Designing a minibinder for a bacterial head decoration protein

Target, a bacterial head decoration protein: MTSKETFTHYQPLGNSDPAHTATAPGGLSAKAPAMTPLMLDTSSRKLVAWDGTTDGAAVGILAVAADQTSTTLTFYKSGTFRYEDVLWPEAASDETKKRTAFAGTAISIV

Starting binder: SMTRRFARLFRRQLIRLLGEPARPEVEAEQDGNRWTITVYINTEGYTEEELRIDKHAIADQVLAELRQ

Computed backbone of the complex, before any changes:
Amino acid sequence: MTSKETFTHYQPLGNSDPAHTATAPGGLSAKAPAMTPLMLDTSSRKLVAWDGTTDGAAVGILAVAADQTSTTLTFYKSGTFRYEDVLWPEAASDETKKRTAFAGTAISIV
Amino acid sequence: SMTRRFARLFRRQLIRLLGEPARPEVEAEQDGNRWTITVYINTEGYTEEELRIDKHAIADQVLAELRQ
Repeated sequence: MTSKETFTHYQPLGNSDPAHTATAPGGLSAKAPAMTPLMLDTSSRKLVAWDGTTDGAAVGILAVAADQTSTTLTFYKSGTFRYEDVLWPEAASDETKKRTAFAGTAISIV
Repeated sequence: SMTRRFARLFRRQLIRLLGEPARPEVEAEQDGNRWTITVYINTEGYTEEELRIDKHAIADQVLAELRQ
């Protein structure tokens, strides 16, 4: 029997800022795939999915898919990422807001 | 091409992990930092545990080798 599986793997773009990962406490309320923007929930001090509406709150990009049982998230804290590869939340409808969501961080959207 | 080199190296890692009876074949496409990988494996004679492979880890290893 022959199995066929297709999957997507992301790499940071390689010739500008290097992508670095880190880990931090996770507070996801649902499953989140890799490439989900993250923000810090200031009351719990845990990483959650970026809400798409709080300007300047995005602090990282999820590197490994996770869910509400994940007590630790692995995320990119730096790197250059294509706009098209980031899994923006539905509430973030404004392209300019998304492209500037990580302004002030070591993450660039191109 | 980079995508053919990726596929060749990925296939080699599958052979290392599973052995030649798996007869793996790999196809890869790249769009910026996004890789789409398709893997074909002959599963006959393998247990579920033997087939539990971390394909993202293999992809990371292959990308590191491609960068040199």

Every structure and outcome here is a model's prediction about the interface, not a laboratory measurement.

1. What does N33Q + I37R do to the starting binder? Prediction: computed binding goes down. Originally, the binder's loop residue N33 and strand 2 residue I37 rest against target Q11 and F7, respectively, and form backbone hydrogen bonds with them. After the edits, the model cannot place the binder reliably. A charged arginine may be a poor substitute for isoleucine beside an aromatic ring, but either edit could be responsible. The starting design stays.

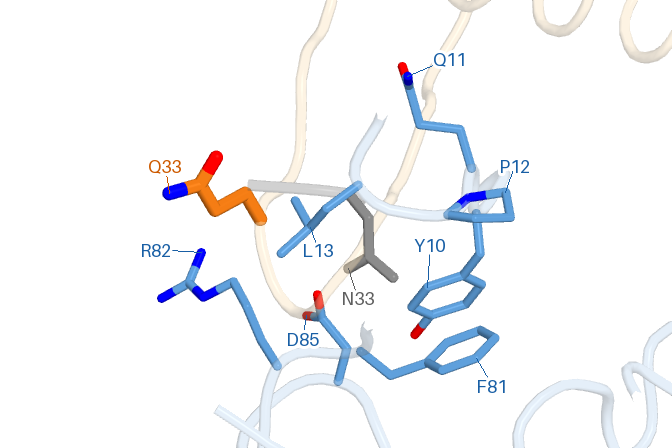
N33Q laid onto the earlier pose, with the old side chain gray, the new one orange and target residues, including Y10, Q11 and P12, blue. Each close-up shows one of several predicted models, with close polar atoms joined by dashes; some don't hold up in repeat predictions, and the text doesn't count them.

2. How about R34F + R67V, in strand 2 and helix 2? Prediction: this candidate comes out ahead in the model. Binder F34 lies against target T8 and Y10 as the arginine did, and its ring may suit the tyrosine better. Binder R67 only grazed target Q11 and P12, whereas V67 meets target A19 and makes a backbone hydrogen bond to H20. The credit cannot be divided, and both edits carry forward.

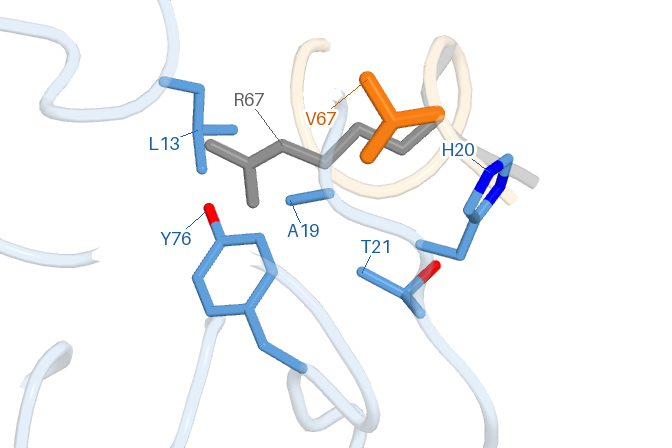
R67V near target A19, H20 and T21, with the old binder laid onto the new pose.

3. What follows from F34L + V67R at the same positions? Prediction: modelled affinity falls. Binder L34 keeps target T8 but loses Y10, which suggests that the aromatic ring is useful. Binder R67 trades valine's contacts for a hydrogen bond to target Q11 and backbone pairing with T21. Its own effect is hidden within the pair, and neither edit is kept.

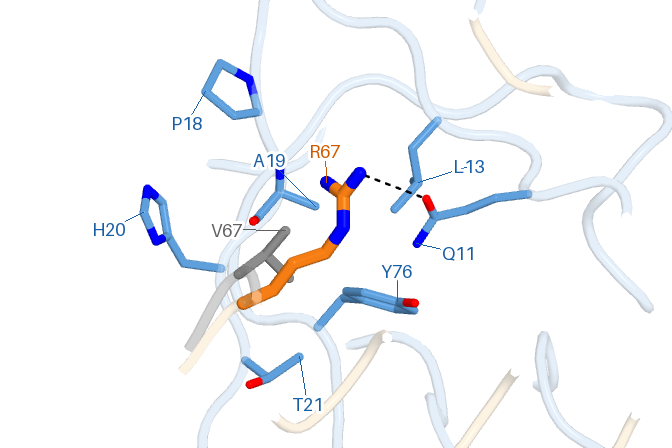
V67R with target Q11, A19, H20 and T21.

4. Suppose helix 2 receives K55N + L63F: what happens? Prediction: computed affinity rises sharply. Binder N55 replaces lysine's salt bridge to target E5 with a hydrogen bond and stays against F7. Binder F63 covers target H9 as well as Q11, which leucine already reached, perhaps because a flat ring offers more packing surface. Elsewhere, binder F34 gains target M35 and D85, although binder Q30 and W35 lose hydrogen bonds to target Q11. Together, the edits make the best design so far.

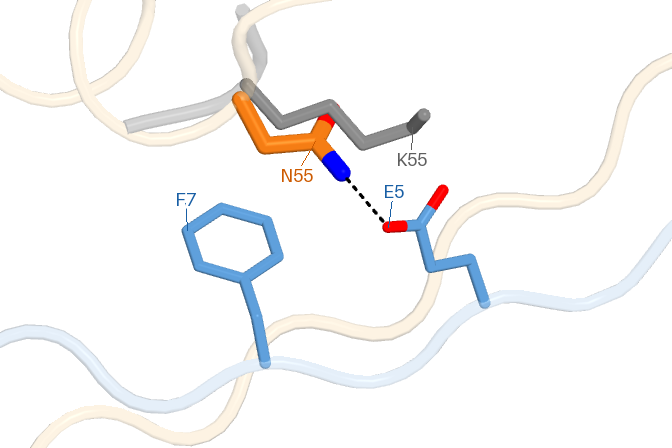
K55N beside target E5 and F7, with the old binder laid onto the new pose.

5. What is the effect of A59L, also in helix 2? Prediction: the candidate is far less likely to bind, by the model. Leucine touches target F7 and H9 just as alanine did, but binder H56, a helical turn away, loses its packing against both and its hydrogen bond to H9. The extra bulk seems to push that neighbor off the target. Alanine stays.

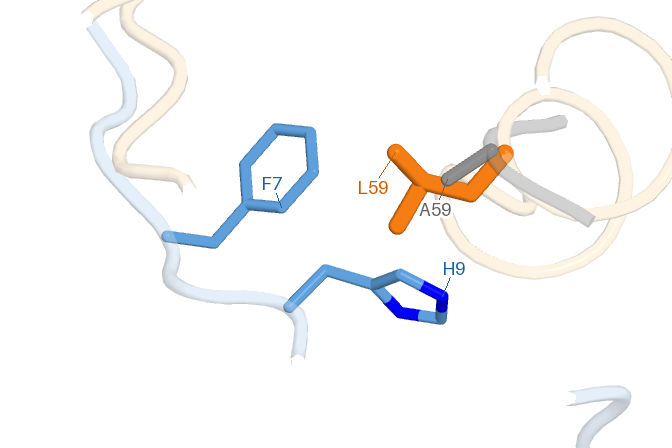
A59L with target F7 and H9.

6. How does F10V + V39S fare? Prediction: the pair is expected to weaken binding. In helix 1, binder F10 reaches target F7, while the shorter valine finds no lasting contact. In strand 2, binder S39 preserves valine's backbone hydrogen bond with target E5. Lost aromatic packing is a plausible cause, as is serine's lower preference for strands. Both edits are dropped.

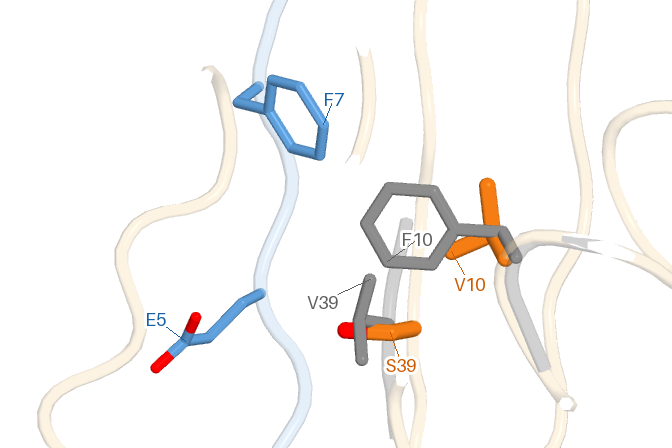
F10V and V39S with target E5 and F7.

7. What about F34P + N42D, at opposite ends of strand 2? Prediction: computed binding drops steeply. Binder P34 touches target T8, H9 and Y10 but misses M35 and D85, and binder N33 loses its backbone pairing with target Q11. Proline's constrained backbone may distort this end of the strand. Binder position 42 only skims target M1 and T2 with either residue, though an effect of the new charge cannot be excluded. The candidate is set aside.

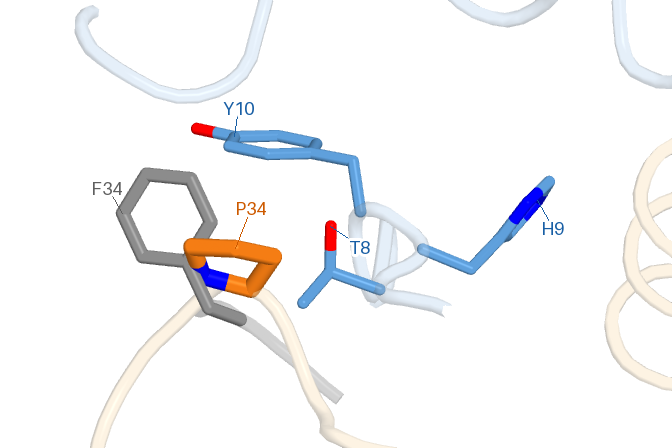
F34P near target T8, H9 and Y10, with the old binder laid onto the new pose.

8. Where does I37V + F63S leave the design? Prediction: it comes out far behind in the model. Binder I37 in strand 2 sat against target F7, and binder F63 in helix 2 against target H9 and Q11. Shrinking both presumably removes nonpolar packing, but the candidate has no dependable bound structure in which to check this. Neither edit is retained.

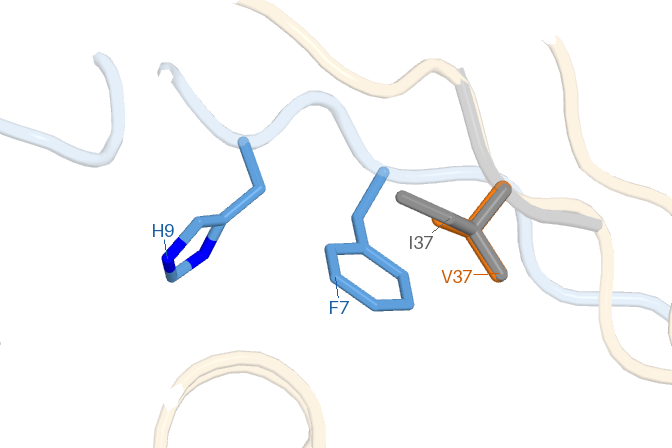
I37V beside target F7 and H9, with the variant laid onto the earlier pose.

9. And F63H on its own? Prediction: modelled affinity falls a long way. Phenylalanine covered target H9 and Q11, whereas with histidine the model finds no convincing placement for the binder. This single edit isolates binder position 63 and suggests that a smaller, more polar ring cannot do the same job. F63 remains.

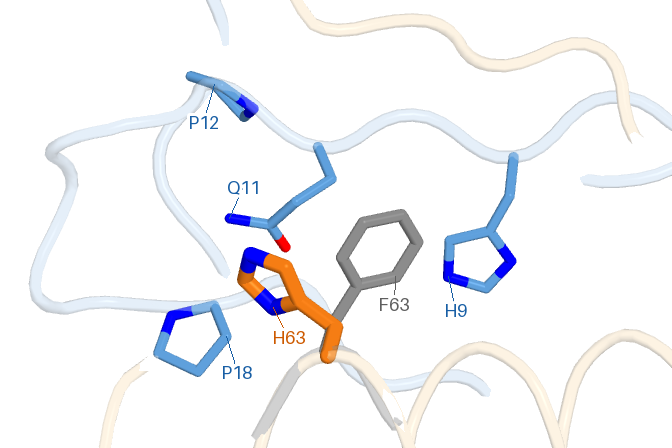
F63H near target H9, Q11, P12 and P18, with the variant laid onto the earlier pose.

10. What comes of N33G + N55K? Prediction: the pair is expected to weaken binding greatly. By now, binder N33 hydrogen bonds to target Y10 and D85 and nestles against Y10 and P12. Glycine keeps only the backbone pairing with target Q11 and may loosen the loop. Binder K55 restores the salt bridge to target E5, so regaining a charge pair does not guarantee a better prediction. Both asparagines stay.

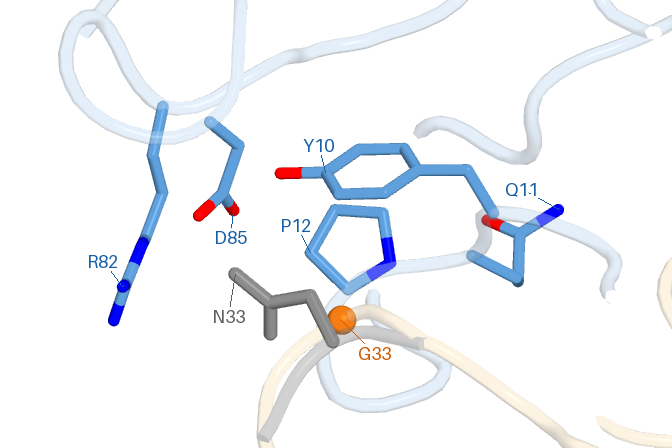
N33G with target Y10, Q11, P12 and D85.

11. How does the model respond to Y40V in strand 2? Prediction: computed binding goes down sharply. Binder Y40 lies across target T2 and K4, and with valine the binder's position becomes uncertain. Valine generally suits strands, so the likelier problem is the loss of a broad ring that can lie along lysine's long side chain. Tyrosine is kept.

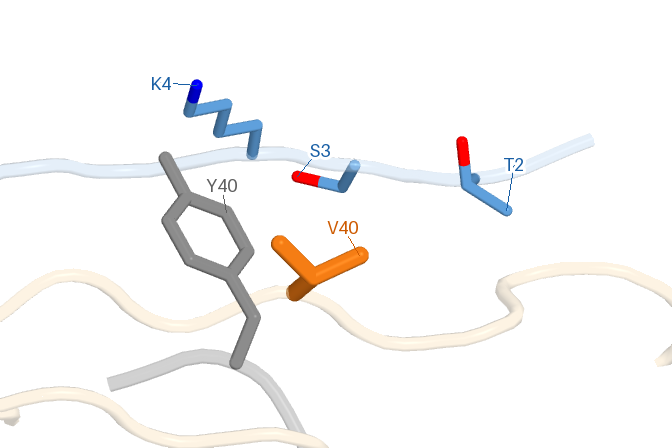
Y40V with target T2, S3 and K4.

12. What if the edits are N33G + N55Y? Prediction: the candidate is less likely to bind, by the model. Binder G33 again retains only its backbone pairing with target Q11. Binder Y55 leans on target E5 and F7 without asparagine's hydrogen bond. The setback is smaller than in candidate 10, hinting that tyrosine is tolerated better than lysine in this background. The best design so far is unchanged.

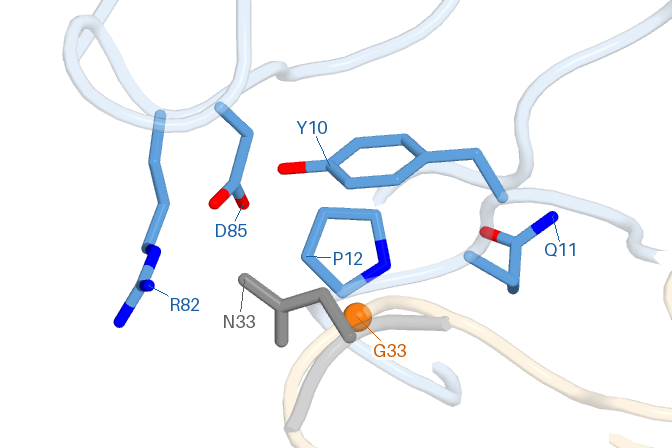
N33G among target Y10, Q11, P12, R82 and D85.

13. What does V67R do alone, near the end of helix 2? Prediction: modelled affinity rises. At this stage, binder V67 rests against target P18. Arginine keeps that contact and adds hydrogen bonds to target Q11 and the backbone of P12, G14 and S16. Its long reach and donor-rich tip appear to suit this loop's carbonyls. Candidate 3 made the same edit, but alongside F34L and before N55 and F63 were present, so context seems to matter. R67 carries forward.

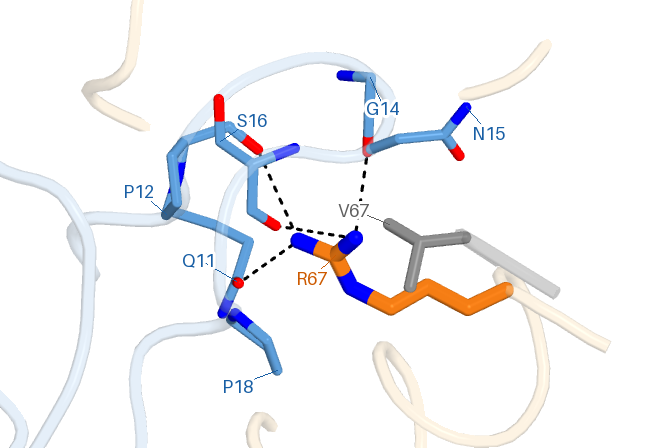
V67R with target Q11, P12, G14, S16 and P18.

14. How about T36V in strand 2? Prediction: computed binding is about level. Both residues only brush target T6, F7 and T8. They share a branched shape, and the threonine hydroxyl apparently contributes little to the interface. The binder keeps T36.

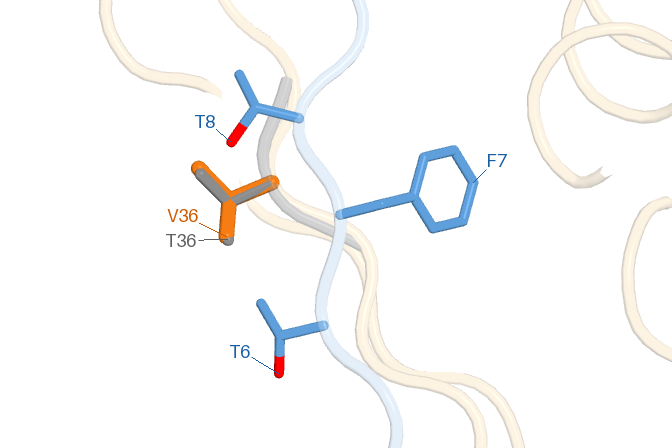
T36V with target T6, F7 and T8.

15. What happens with F34M? Prediction: modelled affinity falls steeply. Methionine holds on to target T8 and Y10 but loses M35 and D85, and binder R67 gives up its hydrogen bond to target Q11. This lone edit suggests that being hydrophobic is not enough at binder position 34, where a rigid ring spans a patch that a flexible chain only partly covers. F34 stays.

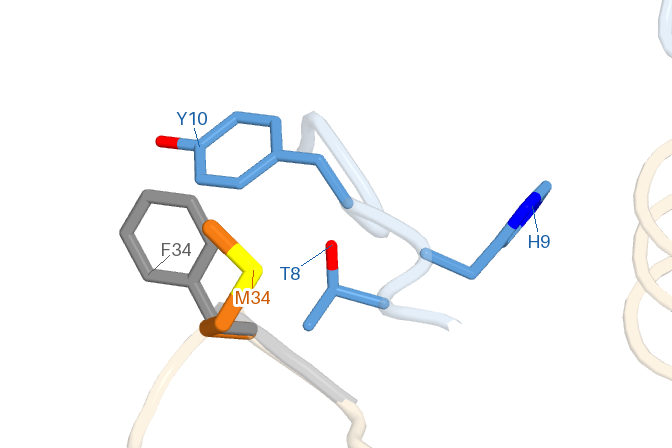
F34M near target T8, H9 and Y10, with the old binder laid onto the new pose.

16. How does F10L + D60S compare? Prediction: it comes out behind in the model. Binder L10, like valine earlier, fails to hold phenylalanine's contact with target F7. In helix 2, binder D60 touched target H20 and hydrogen bonded to the side chain and backbone of T21. Serine keeps H20 but bonds instead to target H9 and the backbone of A19, while binder R67 loses its bonds to target Q11 and P12. Either edit may be costly, and neither is kept.

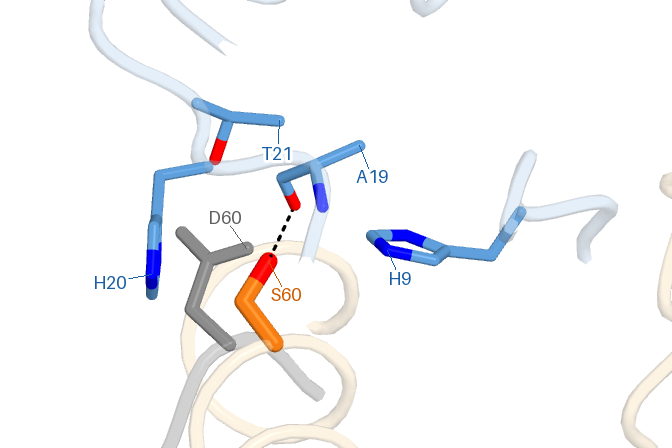
D60S with target H9, A19, H20 and T21.

17. What is the result of N42R + D60N? Prediction: the candidate is much less likely to bind, by the model. Binder position 42 remains at the fringe of target M1 and T2. Binder N60 still contacts target H20 and T21 and adds a hydrogen bond to H9, but loses the bond to T21's backbone. Binder R67 also loses its bonds to target Q11, P12 and G14. Aspartate may help seat helix 2, although both edits make the binder more positive and their effects are entangled. Both are discarded.

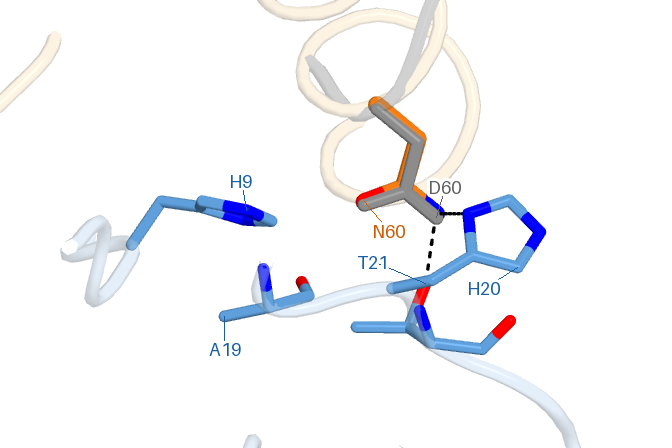
D60N with target H9, A19, H20 and T21.

18. What about F34R + F63L, which restores two starting residues? Prediction: computed binding goes down by a wide margin. Binder R34 touches target T8 and Y10 without reaching M35 or D85, and binder L63 keeps target Q11 but loses H9. This agrees with the single edits that pointed to the value of each ring. Both phenylalanines remain.

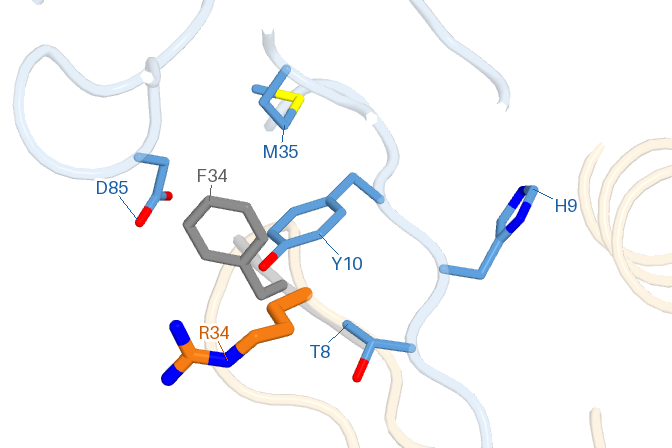
F34R with target T8, Y10, M35 and D85.

19. How does F34R + E44V turn out? Prediction: it lands far behind in the model. Binder R34 again misses target M35 and D85, and neighboring binder N33 loses its hold on target Y10 and P12. Binder loop position 44 scarcely meets target M1 with either side chain. The contacts point toward F34R, though this pair does not isolate it. Neither edit is adopted.

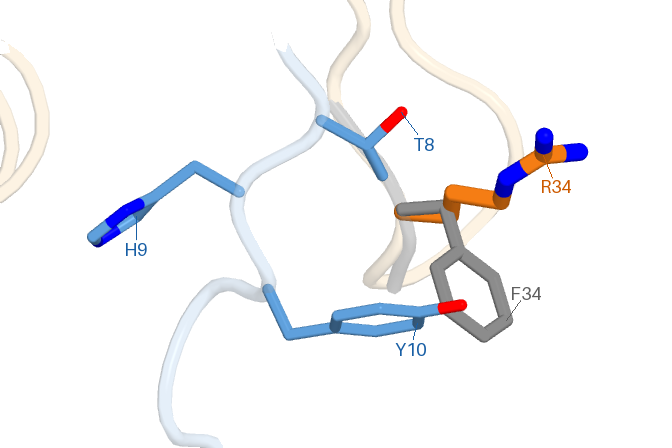
F34R near target T8, H9 and Y10, with the old binder laid onto the new pose.

The best design overall is candidate 13, which differs from the start by R34F + K55N + L63F, with position 67 back to arginine. Its predicted binding is far better than the starting design's, and the model is confident about its interface.

Final binder: SMTRRFARLFRRQLIRLLGEPARPEVEAEQDGNFWTITVYINTEGYTEEELRIDNHAIADQVFAELRQ

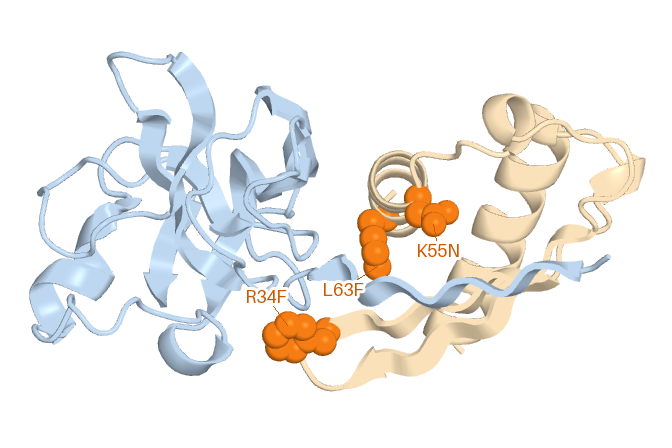
The whole final complex, with the target pale blue, the binder pale orange and the side chains that differ from the start as orange spheres.

What, then, does this target want from a binder? The predictions favor a strand that pairs with the target's N-terminal stretch, with binder N33, W35, I37, V39, I41 and T43 making backbone hydrogen bonds to target Q11, H9, F7, E5, S3 and M1, respectively. Around it, they favor broad aromatic side chains: binder F34 against target T8, Y10, M35 and D85, binder Y40 against target T2 and K4, and binder F63 against target H9 and Q11. Single edits support each of these, along with a small residue at binder position 59 and a long hydrogen bond donor, R67, beside the target loop from Q11 to P18.

With less certainty, because the evidence comes from paired edits, the predictions favor nonpolar binder F10 and I37 around target F7, and polar binder N33, N55 and D60 bonding to target Y10, E5 and T21, respectively. They argue against trading the key rings for smaller, more polar or more flexible side chains, crowding binder H56 with bulk at position 59, and probably placing glycine or proline where the binder's loop enters the pairing strand.